# Side-chain preferences at the surface of a tetratricopeptide repeat protein

A helical surface that mixes small, aromatic and charged side chains poses a problem of both shape and solvation. A binder must follow its uneven contour while compensating any polar group from which it displaces water. The target here, a tetratricopeptide repeat protein from Moorena or possibly one domain of it, presents such a surface.

Target sequence: MRQAGKYQQALMTYEKAIGLWPRYANARNSDLAEAHWGRCYSLNSLGRTQEGMAACDQALALKPDYPEALWSKGAALESQNTPTAITQALTLYEQAIAIKPDFADAWINRGVALHKLGRYSEAIKAYERAIKLNPNSADAWSNLGAALWQVGQLDQAINAMEKALQIQPNHPNAKNLRQQARQKLGR

The starting design is a 69-residue minibinder with two helices joined by a loop.

Starting sequence: DDEDIEEKMIKELLKLAKKILFVDDDDTEDSGGGDDDDDDTDKKASKIFKLALKVLSKYEKLQEKKAKS

Predicted starting complex, target first:
């Protein structure tokens, strides 16, 4: 339960705010939706993903065009790690992107879902979009490198892994894949 | 008027909850290698959580005054 303390404290704070809601006649649905999304994100981070999905559904009932809630619900579904759940998650990430095209985290998660489904060329494009939005994401660079590896673009994979290591020198996935790609190229 | 104050307190709780949740996103003071300091993150989050508890305490005092009047 690493970092469980902050997620539990955030969850408790959101729940206290929701508990005050019946006495707050002028509360906006958007504020209540945000509180439920905060519960969703916190519960997912604590590994309580079924409760998290229910909280995200509450947020979406109040605010149907809510990219953060769609993104968080998709992440909870993707954690089930079945092709059906990953495909459902992909739909939710694409809905989030349609509402908020500059949502870098949703682009990363779309790429991860596509990668898990073996759709590597589409994953590459999603990661490239995420990197354009946030060039300092070591995970996005590492994920790009992994997808490039899968399509046999080993020089480009090494370059992406080196970018990830410039940002985060001890990134374990980037170190491992860079070494494997260099070995395959005889470098 | 009192309803305006209560609304501000609820919004402050939401703001503080979000700060707890993303406490590491705004803090770039130490991004160095070495062992991750989950302990340091917990200390920062607990500090913000204590602020949230103070807002709740002020809300309770406001409700006590309203019950007496």
């Amino acid at each position: 339960m690493r970092q469980a303390g902050k997620y539990q404290q955030a969850l408790m704070t959101y729940e206290k705010a929701i508990g005050l809601w019946p006495r707050y006649a002028n509360a906006r649905n958007s504020d209540l939706a945000e509180a439920h999304w905060g519960r969703c994100y916190s519960l997912n981070s604590l590994g309580r993903t079924q409760e998290g999905m229910a909280a995200c559904d509450q947020a979406l009932a109040l605010k149907p065009d809510y990219p953060e809630a769609l993104w968080s619900k998709g992440a909870a579904l993707e954690s089930q790690n079945t092709p059906t759940a990953i495909t459902q998650a992909l739909t939710l990430y694409e809905q989030a992107i349609a509402i908020k095209p500059d949502f870098a985290d949703a682009w990363i998660n779309r790429g991860v879902a596509l990668h898990k489904l073996g759709r590597y060329s589409e994953a590459i494009k999603a990661y490239e979009r995420a990197i354009k939005l946030n060039p300092n994401s070591a995970d996005a660079w590492s994920n790009l490198g992994a997808a490039l590896w899968q399509v046999g673009q080993l020089d480009q994979a090494i370059n992406a892994m080196e970018k990830a290591l410039q940002i985060q020198p001890n990134h374990p996935n980037a170190k491992n894949l860079r070494q494997q790609a260099r070995q395959k190229l005889g470098r | 008027d009192d309803e305006d104050i209560e609304e501000k307190m609820i919004k402050e709780l939401l703001k503080l909850a979000k700060k707890i949740l993303f406490v590491d996103d705004d803090d770039t003071e130490d991004s160095g290698g070495g062992d991750d300091d989950d302990d340091d993150t917990d200390k920062k989050a607990s500090k913000i959580f204590k602020l949230a508890l103070k807002v709740l305490s002020k809300y309770e005092k406001l409700q006590e005054k309203k019950a007496k009047s």

All structures and binding effects described here are computed, not measured. Each step introduces one or more mutations into the parent, the best design so far. Mutations always refer to the binder.

## The first helix and its flanks

The first step introduces L14R, and predicted affinity is far lower. In the parent, this first-helix leucine lies among target Y14, A17, W21 and A35. The variant cannot be placed reliably on the target, so its contacts are unknown, but a long, charged side chain probably suits this largely nonpolar hollow poorly.

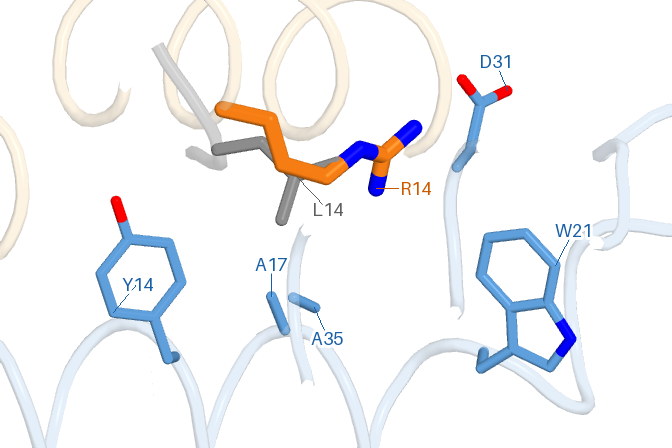
L14R beside target Y14, A17, W21, D31 and A35, with the old side chain gray, the new one orange and target residues blue. The close-ups each come from a single predicted structure, whose polar contacts are dashed; the text counts only contacts that most of the models share.

With L13M/L14T/S46N, the binder's modelled hold on the target loosens greatly. Again no dependable complex emerges. In the parent, binder L13 rests against target A17, and binder S46 hydrogen-bonds to target Q9. A small, polar threonine may fill the hollow at position 14 inadequately, although its effect cannot be separated from the other mutations.

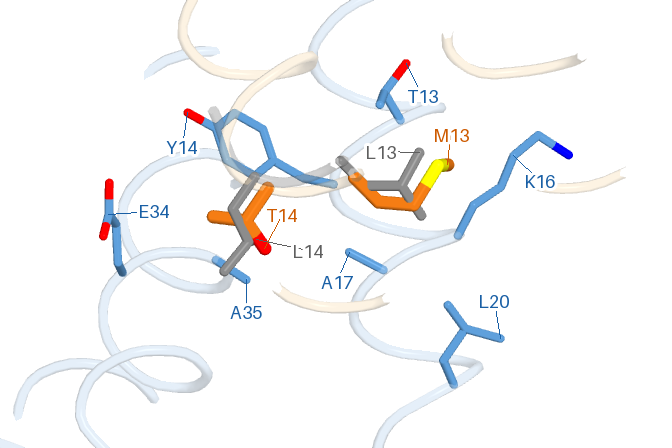
L14T and L13M near target T13, Y14, A17, L20 and A35.

If K11L/K18R/Y59V is introduced, the parent is predicted to be outperformed. Binder K11 only grazes target Y24 and D31, whereas leucine settles against D31. Arginine at position 18 preserves the backbone hydrogen bond to target Y14. On the second helix, valine at 59 still meets target L20 but gives up the tyrosine's hydrogen bond to target R23. Closer packing at 11 may contribute, but the gain belongs to the set, and all three mutations are carried forward.

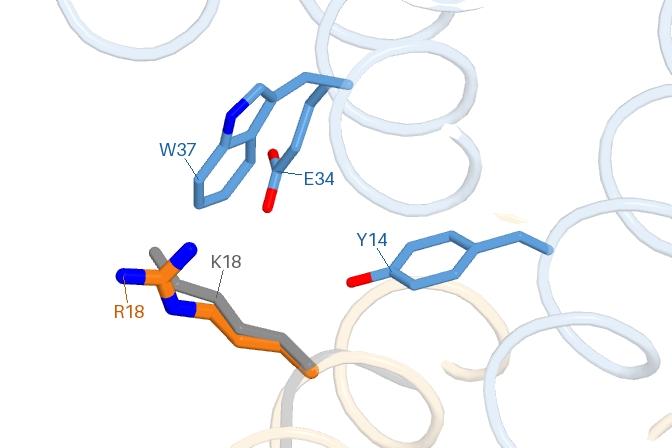
K18R beside target Y14, E34 and W37.

The E7L variant is computed to bind more tightly than its parent. Glutamate at this position lies against target Y24, while leucine reaches P22, N26 and A27 in the same target loop. Binder E3 now meets target Y24, and binder I10 adds contacts with target A17 and P22. Leucine is cheaper to remove from water than a carboxylate, which plausibly helps this end of the helix settle. E7L joins the parent.

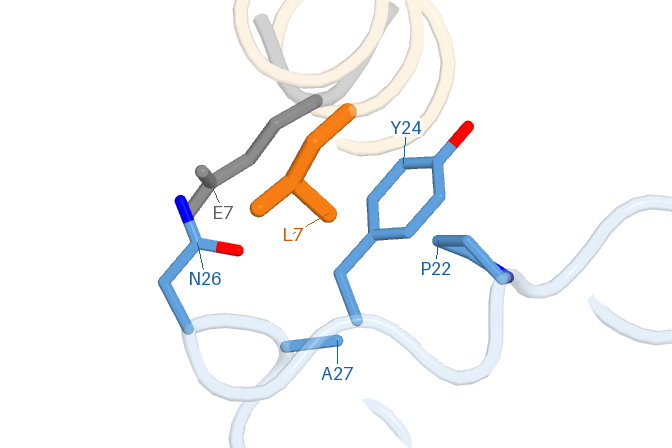
E7L beside target P22, Y24, N26 and A27.

## The connecting loop and the helical faces

The D30K variant is expected to associate about as readily as the parent, which is retained. Neither side chain at this binder loop position makes lasting contact with the target, consistent with an indifference to charge. The contact between binder L11 and target W21 disappears without evident cost.

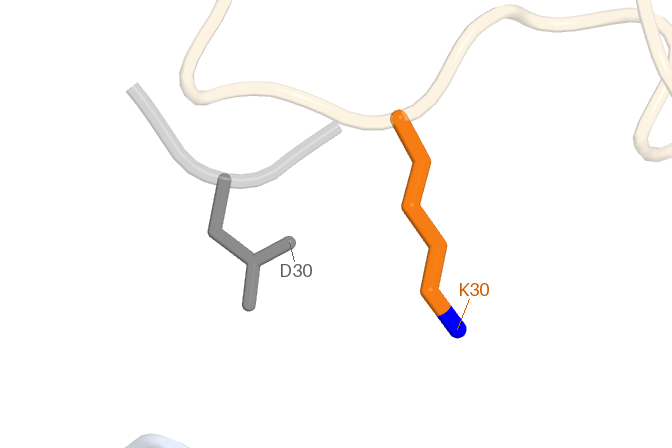
D30K, with the old binder laid onto the new pose and no target residue close enough to be drawn.

For L14I/L21A/V55L, predicted binding is essentially unchanged, and the parent stands. Isoleucine at 14 retains target A17, W21 and A35, exchanging Y14 and D31 for E34. Alanine at 21 only brushes the patch around target Y7 and A10 that leucine covers, and position 55 stays off the interface. The contacts do not explain why the smaller residue at 21 costs so little.

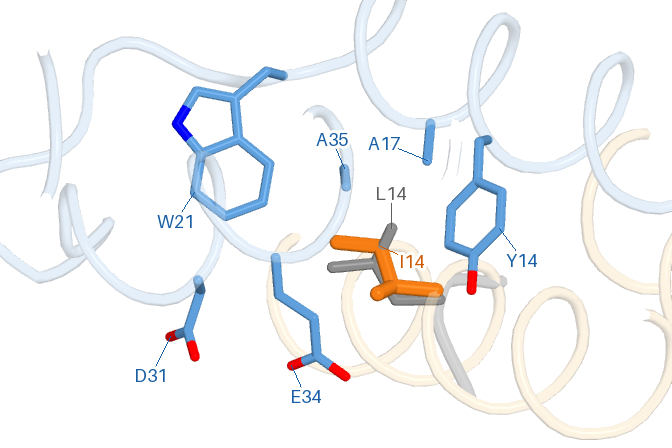
L14I among target Y14, A17, W21, D31, E34 and A35.

Once E3K/E6Q/L11F is in the sequence, computed affinity is lower, and the mutations are dropped. Lysine at 3 still meets target Y24, and phenylalanine at 11 still meets target W21 and D31. Glutamine at 6, however, loses the glutamate's hydrogen bond to target Y24, and binder L7 parts from target N26 and A27. A poorer fit along the target loop is a reasonable inference, though no single mutation can be blamed.

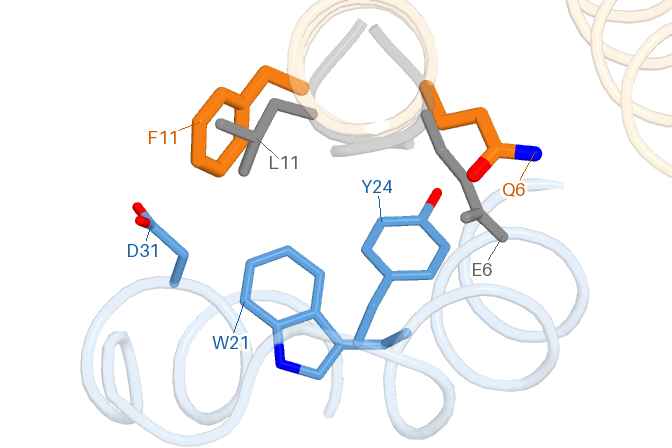
L11F and E6Q beside target W21, Y24 and D31.

With L14I/A17V/L56V, the predicted hold on the target loosens sharply. Isoleucine at 14 lacks the leucine's contacts with target Y14, A17 and D31, while valine at 56 keeps target K16 and L20. Valine at 17 adds target A10 to the alanine's partners, T13 and Y14, but the hydrogen bonds from binder R18 to target Y14 and binder S46 to target Q9 vanish. Since L14I is tolerated in an earlier combination, one possibility is that the branched valine at 17 wedges the helices apart.

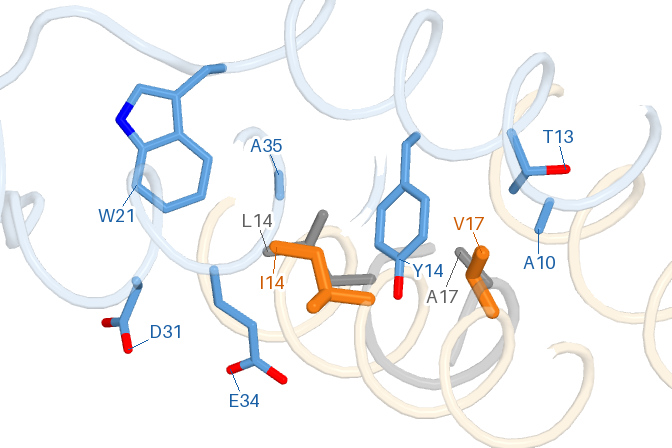
L14I and A17V near target A10, T13, Y14, W21 and A35.

If L21Q/A45I/S46M is introduced, the parent is predicted to remain much the better binder. Glutamine at 21 gains hydrogen bonds to target Y14, S42 and the backbone of G38, and isoleucine at 45 stays against target K6. Methionine at 46 loses the serine's bond to target Q9, and binder L7 again leaves target N26 and A27. The new bonds may not repay the desolvation of an amide, or the bulkier second-helix residues may shift the binder.

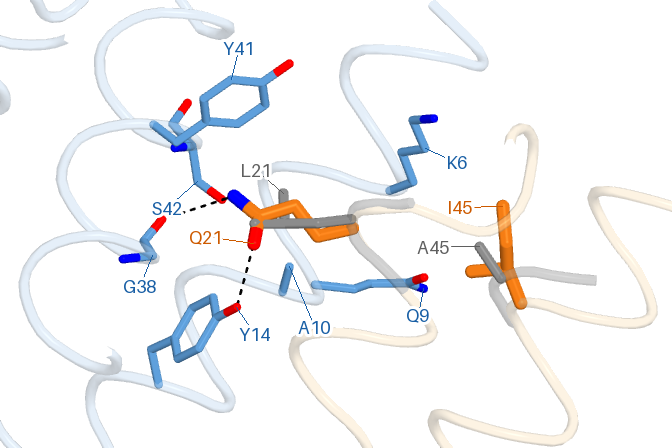
L21Q and A45I near target K6, Q9, Y14, G38, Y41 and S42.

The R18Y variant is modelled to bind far less tightly than the parent. There, arginine forms a salt bridge with target E34 as well as its backbone hydrogen bond to target Y14. The tyrosine variant yields no trustworthy placement. Because lysine also supports a complex, the position seems to prefer a flexible, positive side chain, although lost charge and added ring bulk cannot be distinguished.

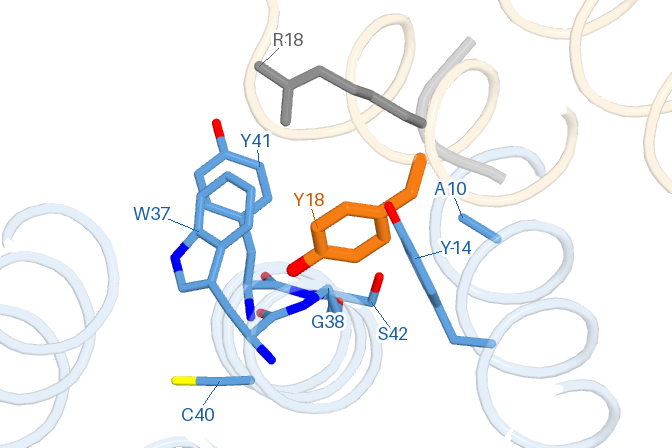
R18Y laid onto the earlier design's pose, near target A10, Y14, W37, G38 and Y41.

## The target's amino-terminal region

The D38L variant is expected to associate about as readily as the parent and is not kept. Aspartate at this second-helix position skims target Q3, whereas leucine leans on target R2. Packing against a flexible, probably exposed side chain appears to offer little.

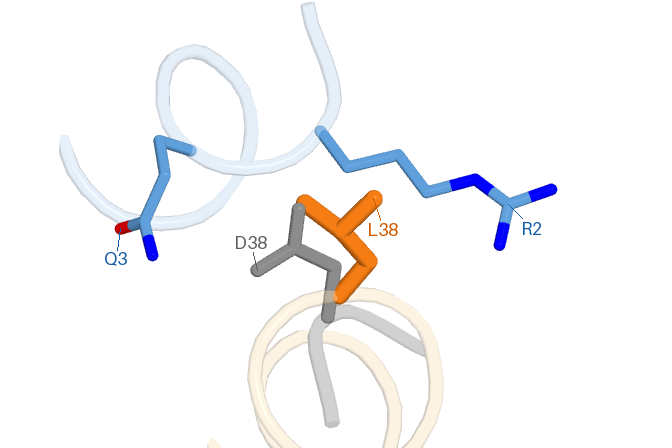
D38L beside target R2 and Q3.

For L21A/D39E/T41V, computed binding is about level with the parent, which stays in place. Alanine at 21 keeps the backbone hydrogen bond to target K6 but loses the packing against target Y7, A10, Y41 and S42. Glutamate at 39 abandons the salt bridge with target R2, while valine at 41 meets target Q3. This second tolerated appearance of L21A suggests that the leucine is dispensable, though compensation remains possible.

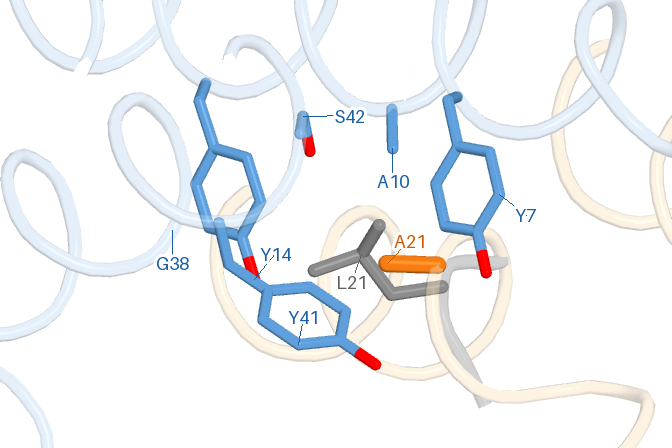
L21A among target Y7, A10, Y14, G38, Y41 and S42.

## The central hollow and the loops

Once L14I/A17G/V23A is in the sequence, predicted affinity is about the same, and the parent is retained. Isoleucine at 14 again sits against target A17, W21, E34 and A35. Glycine at 17 makes only glancing contact, position 23 remains marginal to target K6, and binder S46 loses its bond to target Q9. Position 17 thus seems to accept shrinkage more readily than growth, and losing that bond is unlikely by itself to explain the earlier declines.

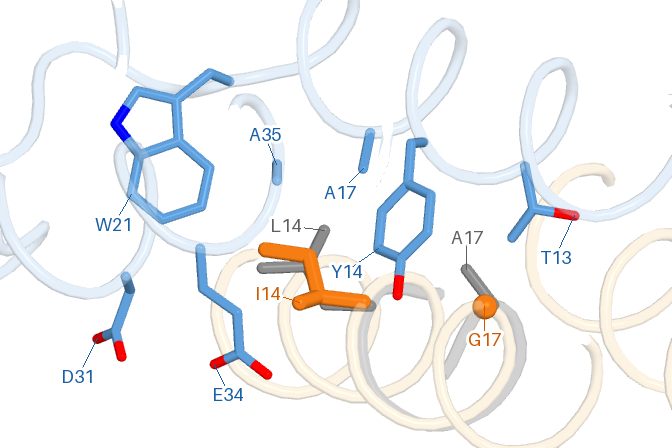
L14I and A17G near target T13, Y14, A17, W21, E34 and A35.

With G33V, the modelled hold on the target scarcely changes, and glycine is kept. This loop residue passes lightly by target Q168, while valine finds no persistent partner. A new hydrogen bond between binder D24 and target Q3 brings no evident benefit.

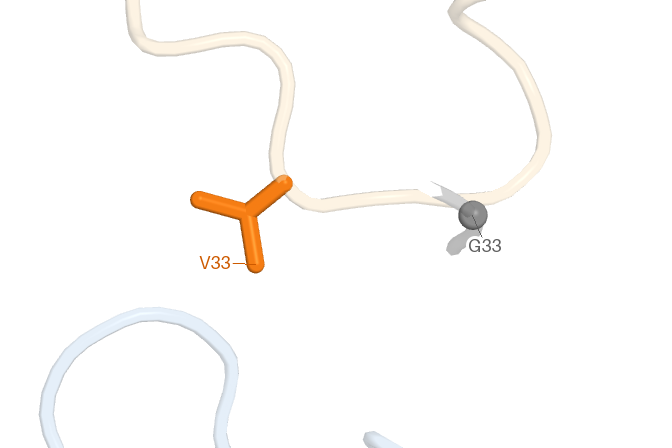
G33V, with the old binder laid onto the new pose and no target residue near enough to be drawn.

If L7E/G34N/K66E is introduced, the parent is predicted to be the better binder. Restoring glutamate at 7 replaces the packing against target P22, N26 and A27 with faint contacts, and glutamate at 66 loses the lysine's hydrogen bond to target Y24. Position 34 stays clear of the target. Binder E3 also leaves target Y24, and binder I10 leaves target A17. This largely reverses the changes seen with E7L alone, implicating position 7, although K66E may contribute.

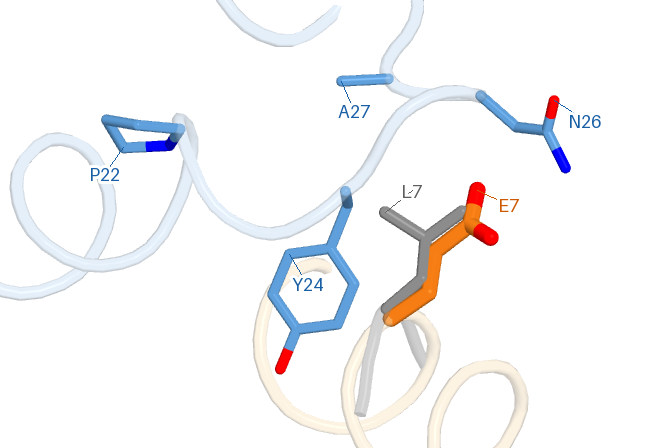
L7E beside target P22, Y24, N26 and A27.

## The interface as a whole

The best design carries E7L/K11L/K18R/Y59V. It is predicted to bind far better than the starting design, and its interface is modelled with confidence.

Final sequence: DDEDIELKMILELLKLARKILFVDDDDTEDSGGGDDDDDDTDKKASKIFKLALKVLSKVEKLQEKKAKS

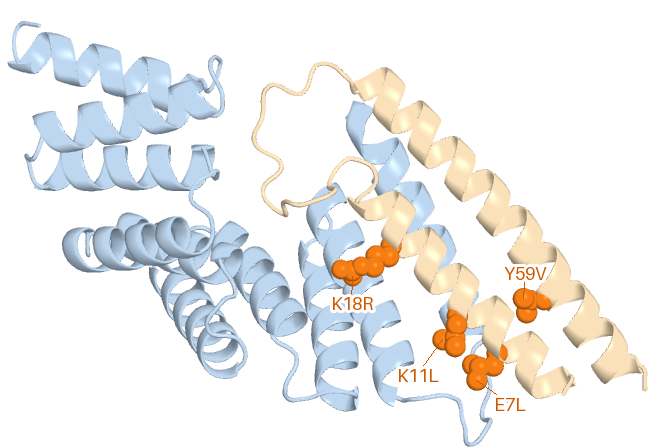
The final complex, with the target pale blue, the binder pale orange and the side chains that differ from the start as orange spheres.

The predictions favor a nonpolar face on the binder's first helix. Leucine at 7, the only improvement isolated as a single mutation, covers the target loop around P22, while binder I10, L11 and L14 gather around target W21. Position 14 suits leucine or, in some combinations, isoleucine. Position 17 suits alanine or glycine, and position 21 accepts leucine or alanine. Binder F22, F49, L56 and V59 extend the packing, although their individual contributions are untested.

Around this face, the predictions favor a flexible cation at binder position 18, near target E34, and retention of binder E6 and K66 as hydrogen-bond partners for target Y24. The mutations tried in the binder's loop and at the start of its second helix offer no predicted gain. The clearest substitutions to avoid are arginine at 14 and tyrosine at 18, and glutamate is a poorer choice than leucine at 7. Threonine at 14, valine at 17, glutamine at 21 and larger residues at 45 and 46 also warrant caution, although the evidence against them comes only from combined mutations.